The target is a bacterial protein containing a DUF1653 domain.

Target sequence: MSDAEPKVIQKGTYRHSKTGNLYEVIGVALHSETSEQLVVYRPLYDTKYELFVRPYDMFTQAVELNGETRPRFEYVVEAGVQ

The binder is an antibody Fv, starting from these sequences: VH: QVQLQQSGPRLVRPSQTLSLTCAISGDSVTNPSAYWSWIRQSPSRGLEWLGRTYYHKQWFNDYAVSVKSRITVNPDTSRNQFTLQLNSVTPEDTALYYCARMNAELTAFDIWGQGTLVTVSS VL: QSALTQPASVSGSPGQSITISCTGTSSDPDLLDDVSWYQQHPDKAPKVLLYEVSERHSGVSSRFSGSKSGNTASLTISGLQAEDQADYHCSSFDSSNLLVFGGGTKLTVL

The site centres on the target's Ser17–Lys18–Thr19 loop and the adjoining strand residues Arg15, Gly20, Asn21 and Leu22. It is flanked by the Leu44–Lys48 loop, the Val63–Asn66 segment, Arg72 and the Val76–Ala79 stretch. Binder residues carry H: for the heavy chain or L: for the light chain and are numbered sequentially along each, while target residues have no prefix.

All structures and binding changes described here are computed, and none is measured in the laboratory. Each round makes substitutions in the template, the best design so far, and is judged against it.

## Round 1: H:52, H:57, L:95

The first variant combines H:p.Arg52Gln, H:p.Lys57His and L:p.Ser95Asn. H:Arg52 hydrogen-bonds to the Thr19 backbone near the like-charged Arg15, H:Lys57 forms a salt bridge with Glu78, and L:Ser95 contacts Leu65 and Asn66. The variant is predicted to associate less readily than the template. No reliable pose emerges, so any cost of removing the arginine or the salt bridge remains conjecture.

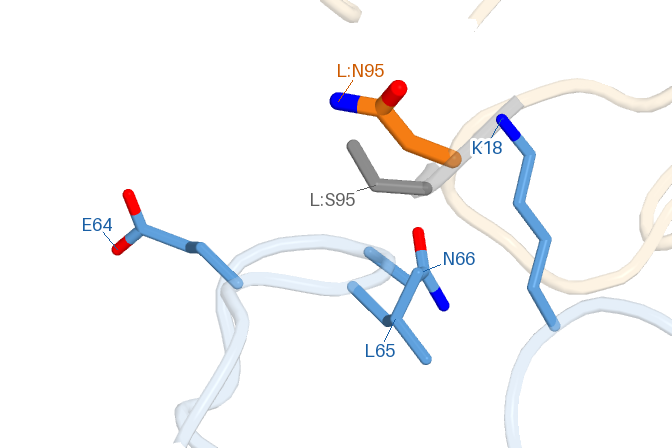
L:p.Ser95Asn is shown near Leu65 and Asn66, with the old side chain gray, the new one orange and target residues blue. In every panel, a dashed line is a polar contact in that particular model; the text goes by what most predictions agree on, which may be fewer bonds.

## Round 2: H:57, H:105

H:p.Lys57Arg alters the partner of Glu78, while H:p.Glu105Met replaces a residue that lies against Tyr45 and Thr47 and hydrogen-bonds to the Lys48 backbone. Predicted binding is down. The pose is uncertain, but methionine may be a poor replacement for a hydrogen-bonding carboxylate.

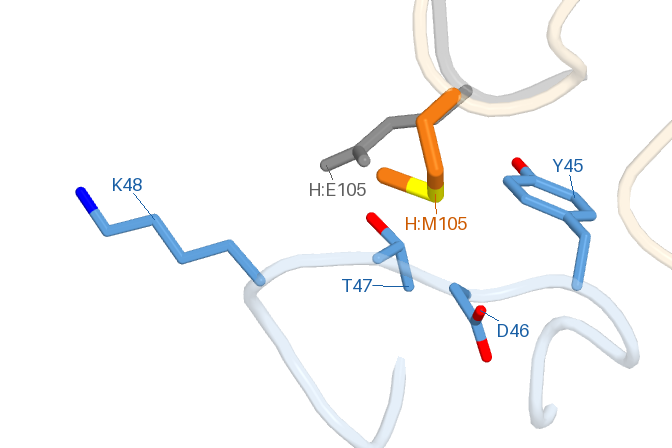
H:p.Glu105Met is overlaid on the template's pose beside Tyr45, Thr47 and Lys48.

## Round 3: H:32, H:107, L:97

This round introduces H:p.Pro32Thr, H:p.Thr107Leu and L:p.Asn97Thr. H:Pro32 grazes Leu44 and Tyr45, H:Thr107 rests on Thr19, and L:Asn97 hardly reaches Asn66. Together they are expected to make a far tighter binder, which becomes the template.

H:Thr32 now hydrogen-bonds to the Leu44 backbone, H:Leu107 still covers Thr19, and L:Thr97 has no persistent contact. The gain may come from a donor that proline lacks, from more nonpolar surface against Thr19, or from both.

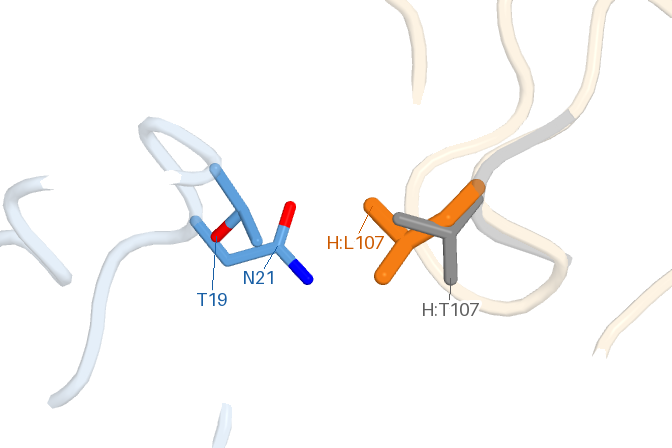
H:p.Thr107Leu is shown with Thr19 and Asn21.

## Round 4: H:35, H:52, L:93

H:p.Tyr35Asp, H:p.Arg52Leu and L:p.Phe93Arg all face the centre of the site. H:Tyr35 hydrogen-bonds to Gly20 and Asn21, H:Arg52 bonds to Thr19, and L:Phe93 lies across Lys18 and Thr19. Computed affinity declines sharply. The complex cannot be placed reliably, although an arginine beside Lys18 plausibly trades aromatic packing for repulsion.

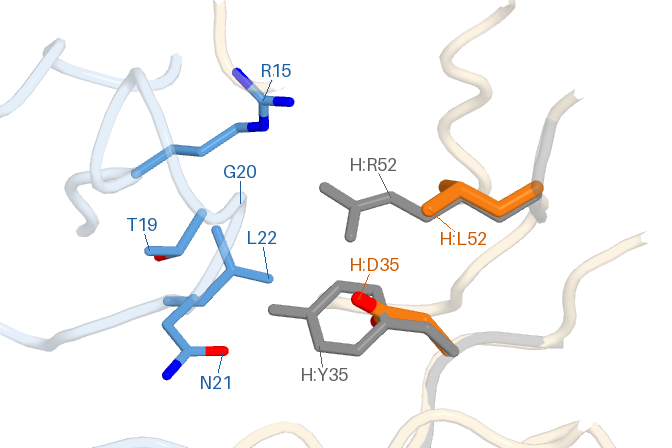
H:p.Tyr35Asp and H:p.Arg52Leu are overlaid on the template's pose near Arg15, Thr19, Gly20 and Asn21.

## Round 5: H:104, L:93, L:98

The substitutions are H:p.Ala104Phe, L:p.Phe93Tyr and L:p.Leu98Glu. H:Ala104 touches Tyr45 and bonds through its backbone to Asn21, while both light-chain residues lean on Lys18. The combination is modelled as strongly affinity-reducing. Its contacts are unresolved, but phenylalanine may be too large for the space beside Tyr45.

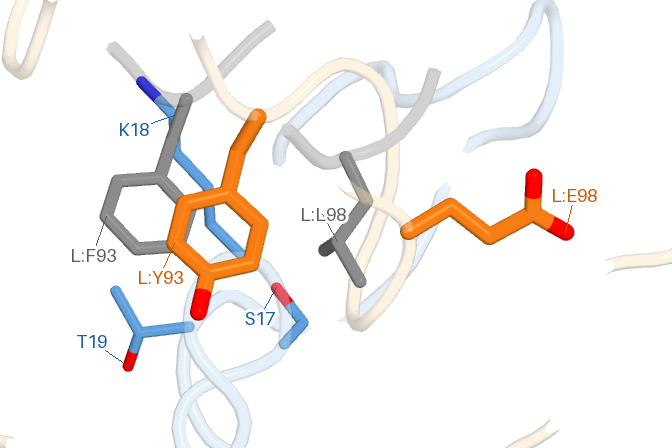
L:p.Phe93Tyr and L:p.Leu98Glu are shown with Ser17, Lys18 and Thr19.

## Round 6: H:104, L:94

H:p.Ala104Gly removes the methyl group facing Tyr45, and L:p.Asp94Gly trims a residue that brushes Lys18. The predicted outcome is a loss of affinity. H:Gly104 keeps the Asn21 bond but loses the Tyr45 packing, L:Gly94 skims Lys18 and Leu65, and L:Phe93 loses its backbone bond to Lys18. Reduced packing and more flexible loops could both contribute.

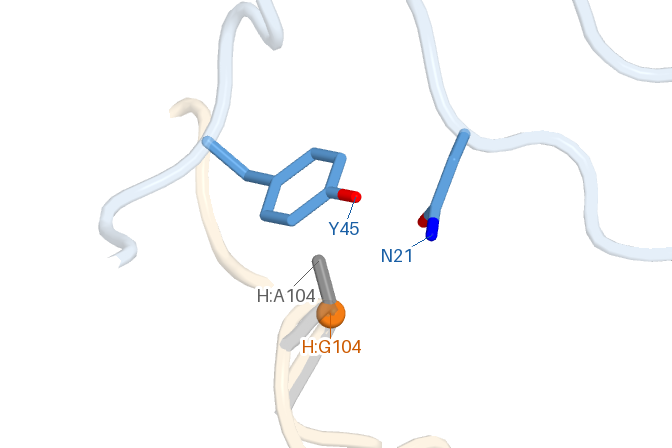
H:p.Ala104Gly is shown with Asn21 and Tyr45.

## Round 7: H:57, H:60, H:104

H:p.Lys57Ser, H:p.Phe60Lys and H:p.Ala104Leu replace, respectively, the partner of Glu78, a ring resting on Leu22 and Val76, and the methyl beside Tyr45. The variant is predicted to associate much less readily. No dependable pose results, though lysine probably suits the hydrophobic patch poorly and leucine may crowd Tyr45.

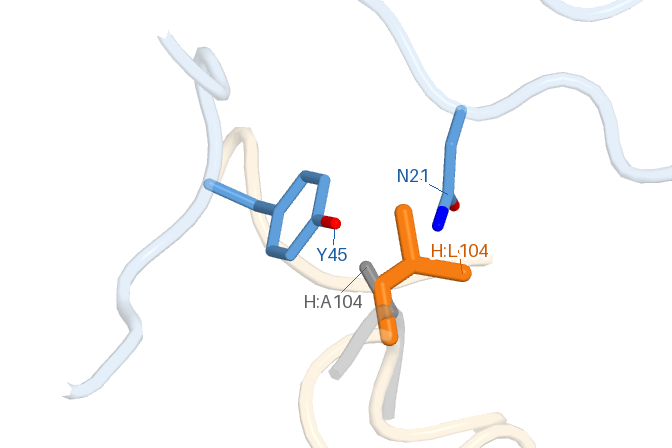
H:p.Ala104Leu is overlaid on the template's pose near Asn21 and Tyr45.

## Round 8: H:32, H:58, L:93

H:p.Thr32Leu and H:p.Gln58Val replace residues bonded to the backbones of Leu44 and Ala79, respectively, and L:p.Phe93Asp removes the ring over Lys18 and Thr19. Computed binding is down. Both heavy-chain bonds disappear. L:Asp93 still touches Lys18 but loses the backbone bond and the Thr19 contact, and L:Leu98 no longer packs against Lys18. Complementary charge apparently cannot offset these losses.

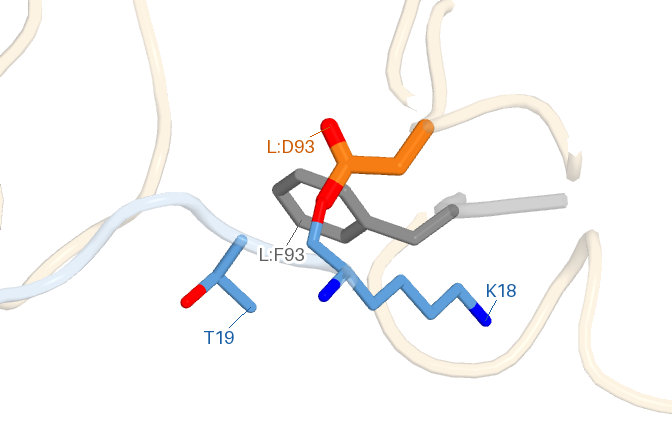
L:p.Phe93Asp is shown with Lys18 and Thr19.

## Round 9: H:54, L:93, L:98

H:p.Tyr54Asn changes a hydrogen-bond partner of Arg15, while L:p.Phe93Trp and L:p.Leu98Tyr enlarge two residues lying against Lys18. The three are expected to give a far tighter binder and enter the template together.

H:Asn54 retains the Arg15 bond, and L:Trp93 retains the contacts with Lys18 and Thr19. L:Tyr98 has no stable contact, and the heavy chain loses its Glu78 salt bridge and Ala79 hydrogen bond. These contacts do not explain the gain, although the broader indole may cover the loop better.

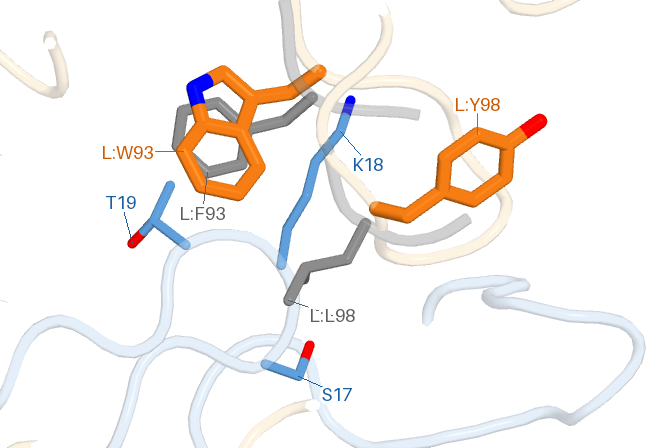
L:p.Phe93Trp and L:p.Leu98Tyr are shown with Ser17, Lys18 and Thr19.

## Round 10: H:33, H:57, L:93

This variant carries H:p.Ser33Lys, H:p.Lys57Tyr and L:p.Trp93Ser. H:Ser33 sits against Tyr45 and bonds to the Asp46 backbone, H:Lys57 now only grazes Glu78, and L:Trp93 covers Lys18 and Thr19. Predicted affinity declines steeply. Without a trustworthy pose, loss of the indole and crowding by lysine are only possible causes.

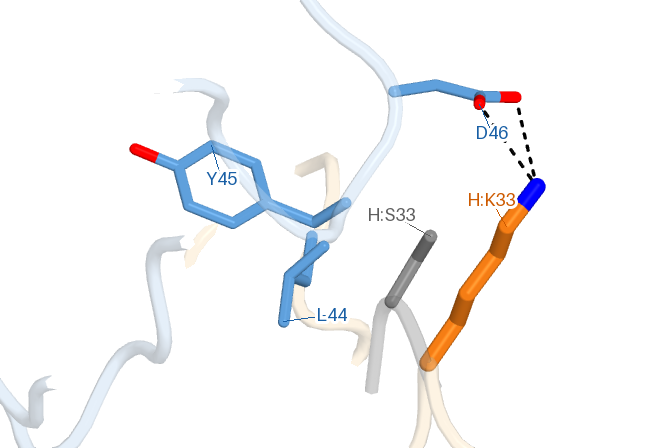
H:p.Ser33Lys is shown with Leu44, Tyr45 and Asp46.

## Round 11: H:32, H:104, H:107

H:p.Thr32Phe, H:p.Ala104Ser and H:p.Leu107His come next. In this template H:Thr32 merely brushes Leu44 and Tyr45, H:Ala104 contacts Asn21 and Tyr45, and H:Leu107 rests on Thr19. The set is modelled as strongly affinity-reducing.

H:Phe32 packs along Leu44–Asp46, and H:Gln58 regains its Ala79 bond. However, H:Ser104 loses the backbone bond to Asn21, and H:His107 bonds to Asn21 instead of covering Thr19. Peripheral gains seemingly fail to compensate for a disturbed centre.

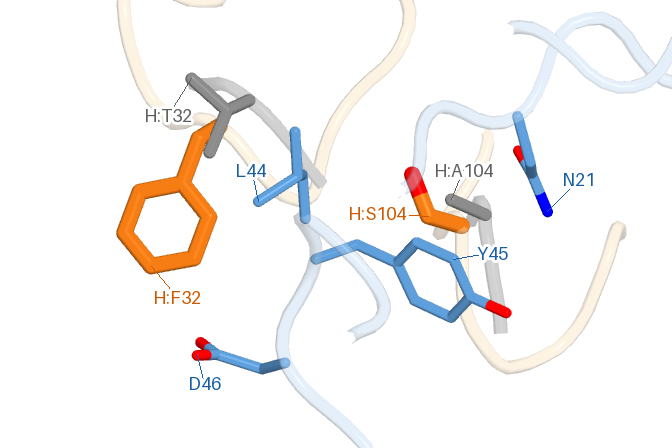
H:p.Thr32Phe and H:p.Ala104Ser are shown with Asn21, Leu44, Tyr45 and Asp46.

## Round 12: H:52, L:28

H:p.Arg52Phe removes a hydrogen-bond donor to the Thr19 backbone, and L:p.Asp28Pro removes a salt-bridge partner of Lys18. The predicted outcome is a large loss of affinity. The binding mode is unresolved, but neither replacement can reproduce those polar interactions, which may account for the loss.

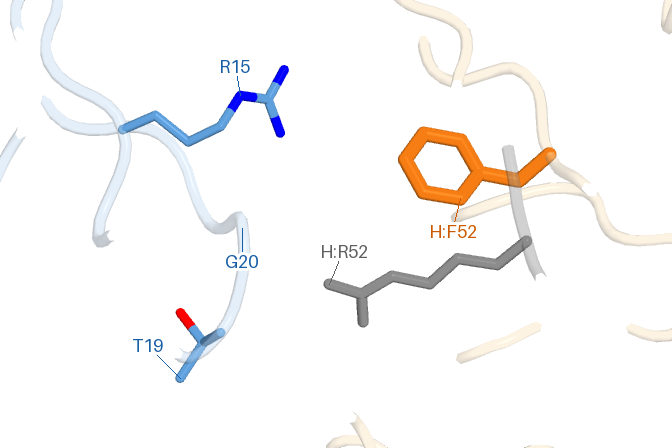
H:p.Arg52Phe is shown with Arg15, Thr19 and Gly20.

## Round 13: H:35, L:98

H:p.Tyr35Lys replaces the residue bonded to Gly20 and Asn21, and L:p.Tyr98Leu returns a disengaged position to its starting residue. The variant is predicted to associate more readily and becomes the template.

H:Lys35 lies along Thr19 and Gly20 and bonds to Asn21, while L:Leu98 meets Lys18 and Leu65. H:Arg52 adds Thr19 packing and a bond to the Lys18 backbone, and L:Asp30 gains a salt bridge with Lys18, although L:Trp93 loses its backbone bond. Either substitution may be responsible for this fuller enclosure of the loop.

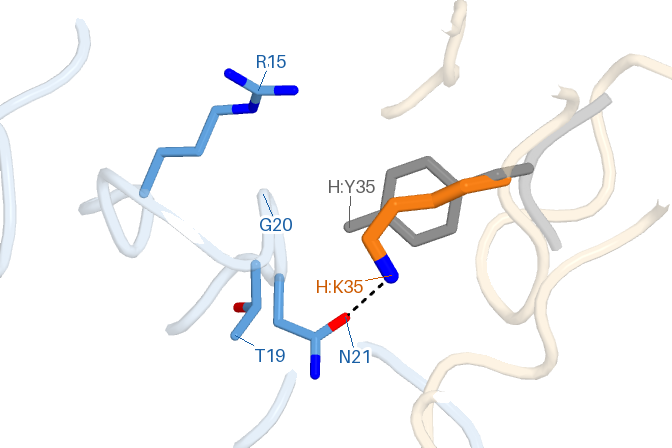
H:p.Tyr35Lys is shown with Thr19, Gly20 and Asn21.

## Round 14: H:32, L:95, L:96

The substitutions are H:p.Thr32Asn, L:p.Ser95Asp and L:p.Ser96Asn. H:Thr32 skims Leu44 and Tyr45, L:Ser95 shares a backbone hydrogen bond with Asn66, and L:Ser96 grazes Asn66. Predicted binding is essentially flat, so the template stays. L:Asp95 keeps that bond and adds a Lys18 salt bridge and contact with Glu64, while the other two remain marginal. Proximity to the acidic Glu64 may cancel the bridge's benefit.

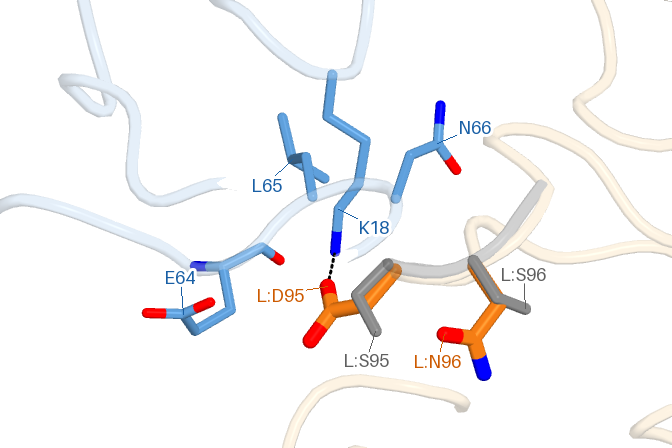
L:p.Ser95Asp and L:p.Ser96Asn are shown with Lys18, Glu64 and Asn66.

## Round 15: H:52, H:104, L:94

H:p.Arg52Thr, H:p.Ala104Tyr and L:p.Asp94Tyr replace the arginine holding the Lys18–Thr19 backbone, the alanine beside Asn21 and Tyr45, and an aspartate brushing Lys18 and Leu65. They are expected to make a far looser binder. No pose is convincing, but threonine is probably too short to reach the loop, and tyrosine may crowd Tyr45.

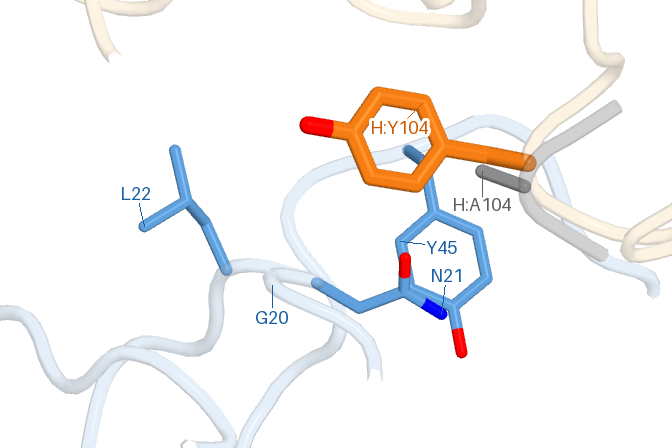
H:p.Ala104Tyr is shown with Gly20, Asn21, Leu22 and Tyr45.

## Round 16: H:32, H:33, H:104

H:p.Thr32Phe, H:p.Ser33His and H:p.Ala104Asn enlarge three residues bordering Tyr45, of which H:Ser33 also bonds to Asp46 and H:Ala104 to Asn21. Computed affinity declines. Those bonds survive, H:Phe32 packs against Leu44 and Tyr45, and H:Lys35 gains a bond to Thr19, but H:Glu105 loses its bond to the Lys48 backbone. The added bulk may shift the fit along this flank.

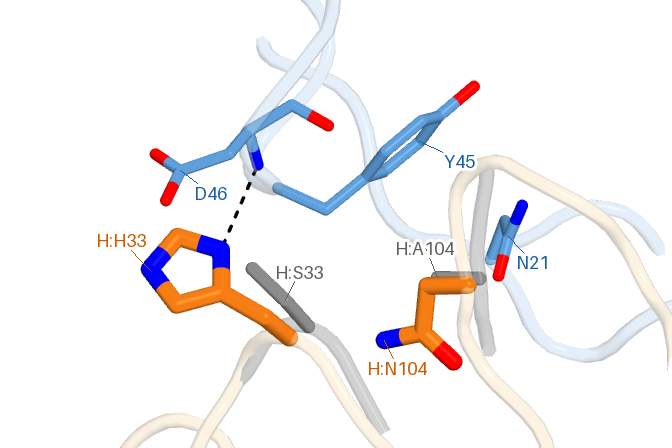
H:p.Ser33His and H:p.Ala104Asn are shown with Asn21, Tyr45 and Asp46.

## Round 17: H:60, L:93, L:95

This round combines H:p.Phe60Gln, L:p.Trp93Tyr and L:p.Ser95Tyr. H:Phe60 rests on Arg15, Leu22 and Val76, L:Trp93 covers Lys18 and Thr19, and L:Ser95 bonds to Asn66. The combination is modelled as strongly affinity-reducing.

L:Tyr93 keeps the loop packing and restores a backbone bond to Lys18, while L:Tyr95 trades the Asn66 bond for one to Ser17 and wider packing. H:Gln60 scarcely meets the target, H:Asn54 loses its Arg15 bond, and H:Arg52 loses its Lys18 bond and Thr19 packing. Loosening of CDR-H2 probably outweighs the new light-chain contacts.

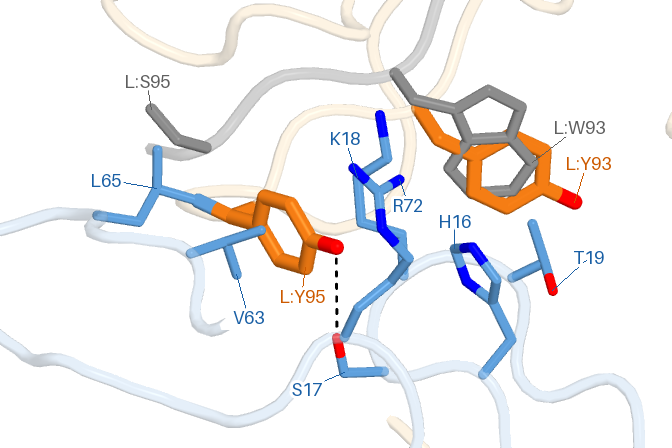
L:p.Ser95Tyr and L:p.Trp93Tyr are shown with Ser17, Lys18, Thr19, Val63 and Leu65.

## What the predictions favor

The best design is the round 13 variant, predicted to bind far better than the start through a confidently modelled interface. It carries H:p.Pro32Thr, H:p.Tyr35Lys, H:p.Tyr54Asn, H:p.Thr107Leu, L:p.Phe93Trp and L:p.Asn97Thr.

Final sequences: VH: QVQLQQSGPRLVRPSQTLSLTCAISGDSVTNTSAKWSWIRQSPSRGLEWLGRTNYHKQWFNDYAVSVKSRITVNPDTSRNQFTLQLNSVTPEDTALYYCARMNAELLAFDIWGQGTLVTVSS VL: QSALTQPASVSGSPGQSITISCTGTSSDPDLLDDVSWYQQHPDKAPKVLLYEVSERHSGVSSRFSGSKSGNTASLTISGLQAEDQADYHCSSWDSSTLLVFGGGTKLTVL

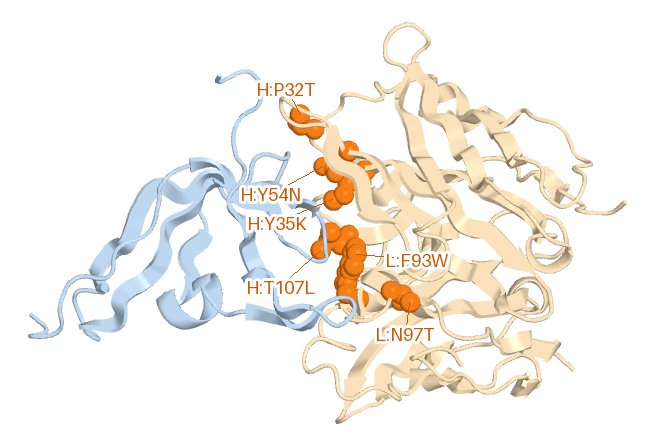
The final complex is shown with the target pale blue, the binder pale orange and side chains that differ from the start as orange spheres.

Because no substitution is tested alone, preferences at individual positions are inferences. The predictions favor enclosing Lys18 and Thr19, with nonpolar surface from L:Trp93, L:Leu98 and H:Leu107, negative charge from L:Asp28 and L:Asp30, and long hydrogen-bond donors in H:Arg52 and H:Lys35, the latter reaching Asn21. On one flank they favor the aromatic H:Phe60 over Leu22 and Val76, with H:Asn54 and H:Asp62 as polar partners for Arg15. On the other they favor the small H:Ser33 and H:Ala104 beside Tyr45, with H:Glu105 bonding to the Lys48 backbone.

They disfavor replacing H:Arg52 despite its proximity to Arg15, making H:Ala104 larger or smaller, and removing the ring at H:60 or L:93. Even tyrosine at L:93 appears only in variants predicted to bind more weakly. Extra contacts at the rim bring no predicted benefit when the hold on the centre of the site loosens.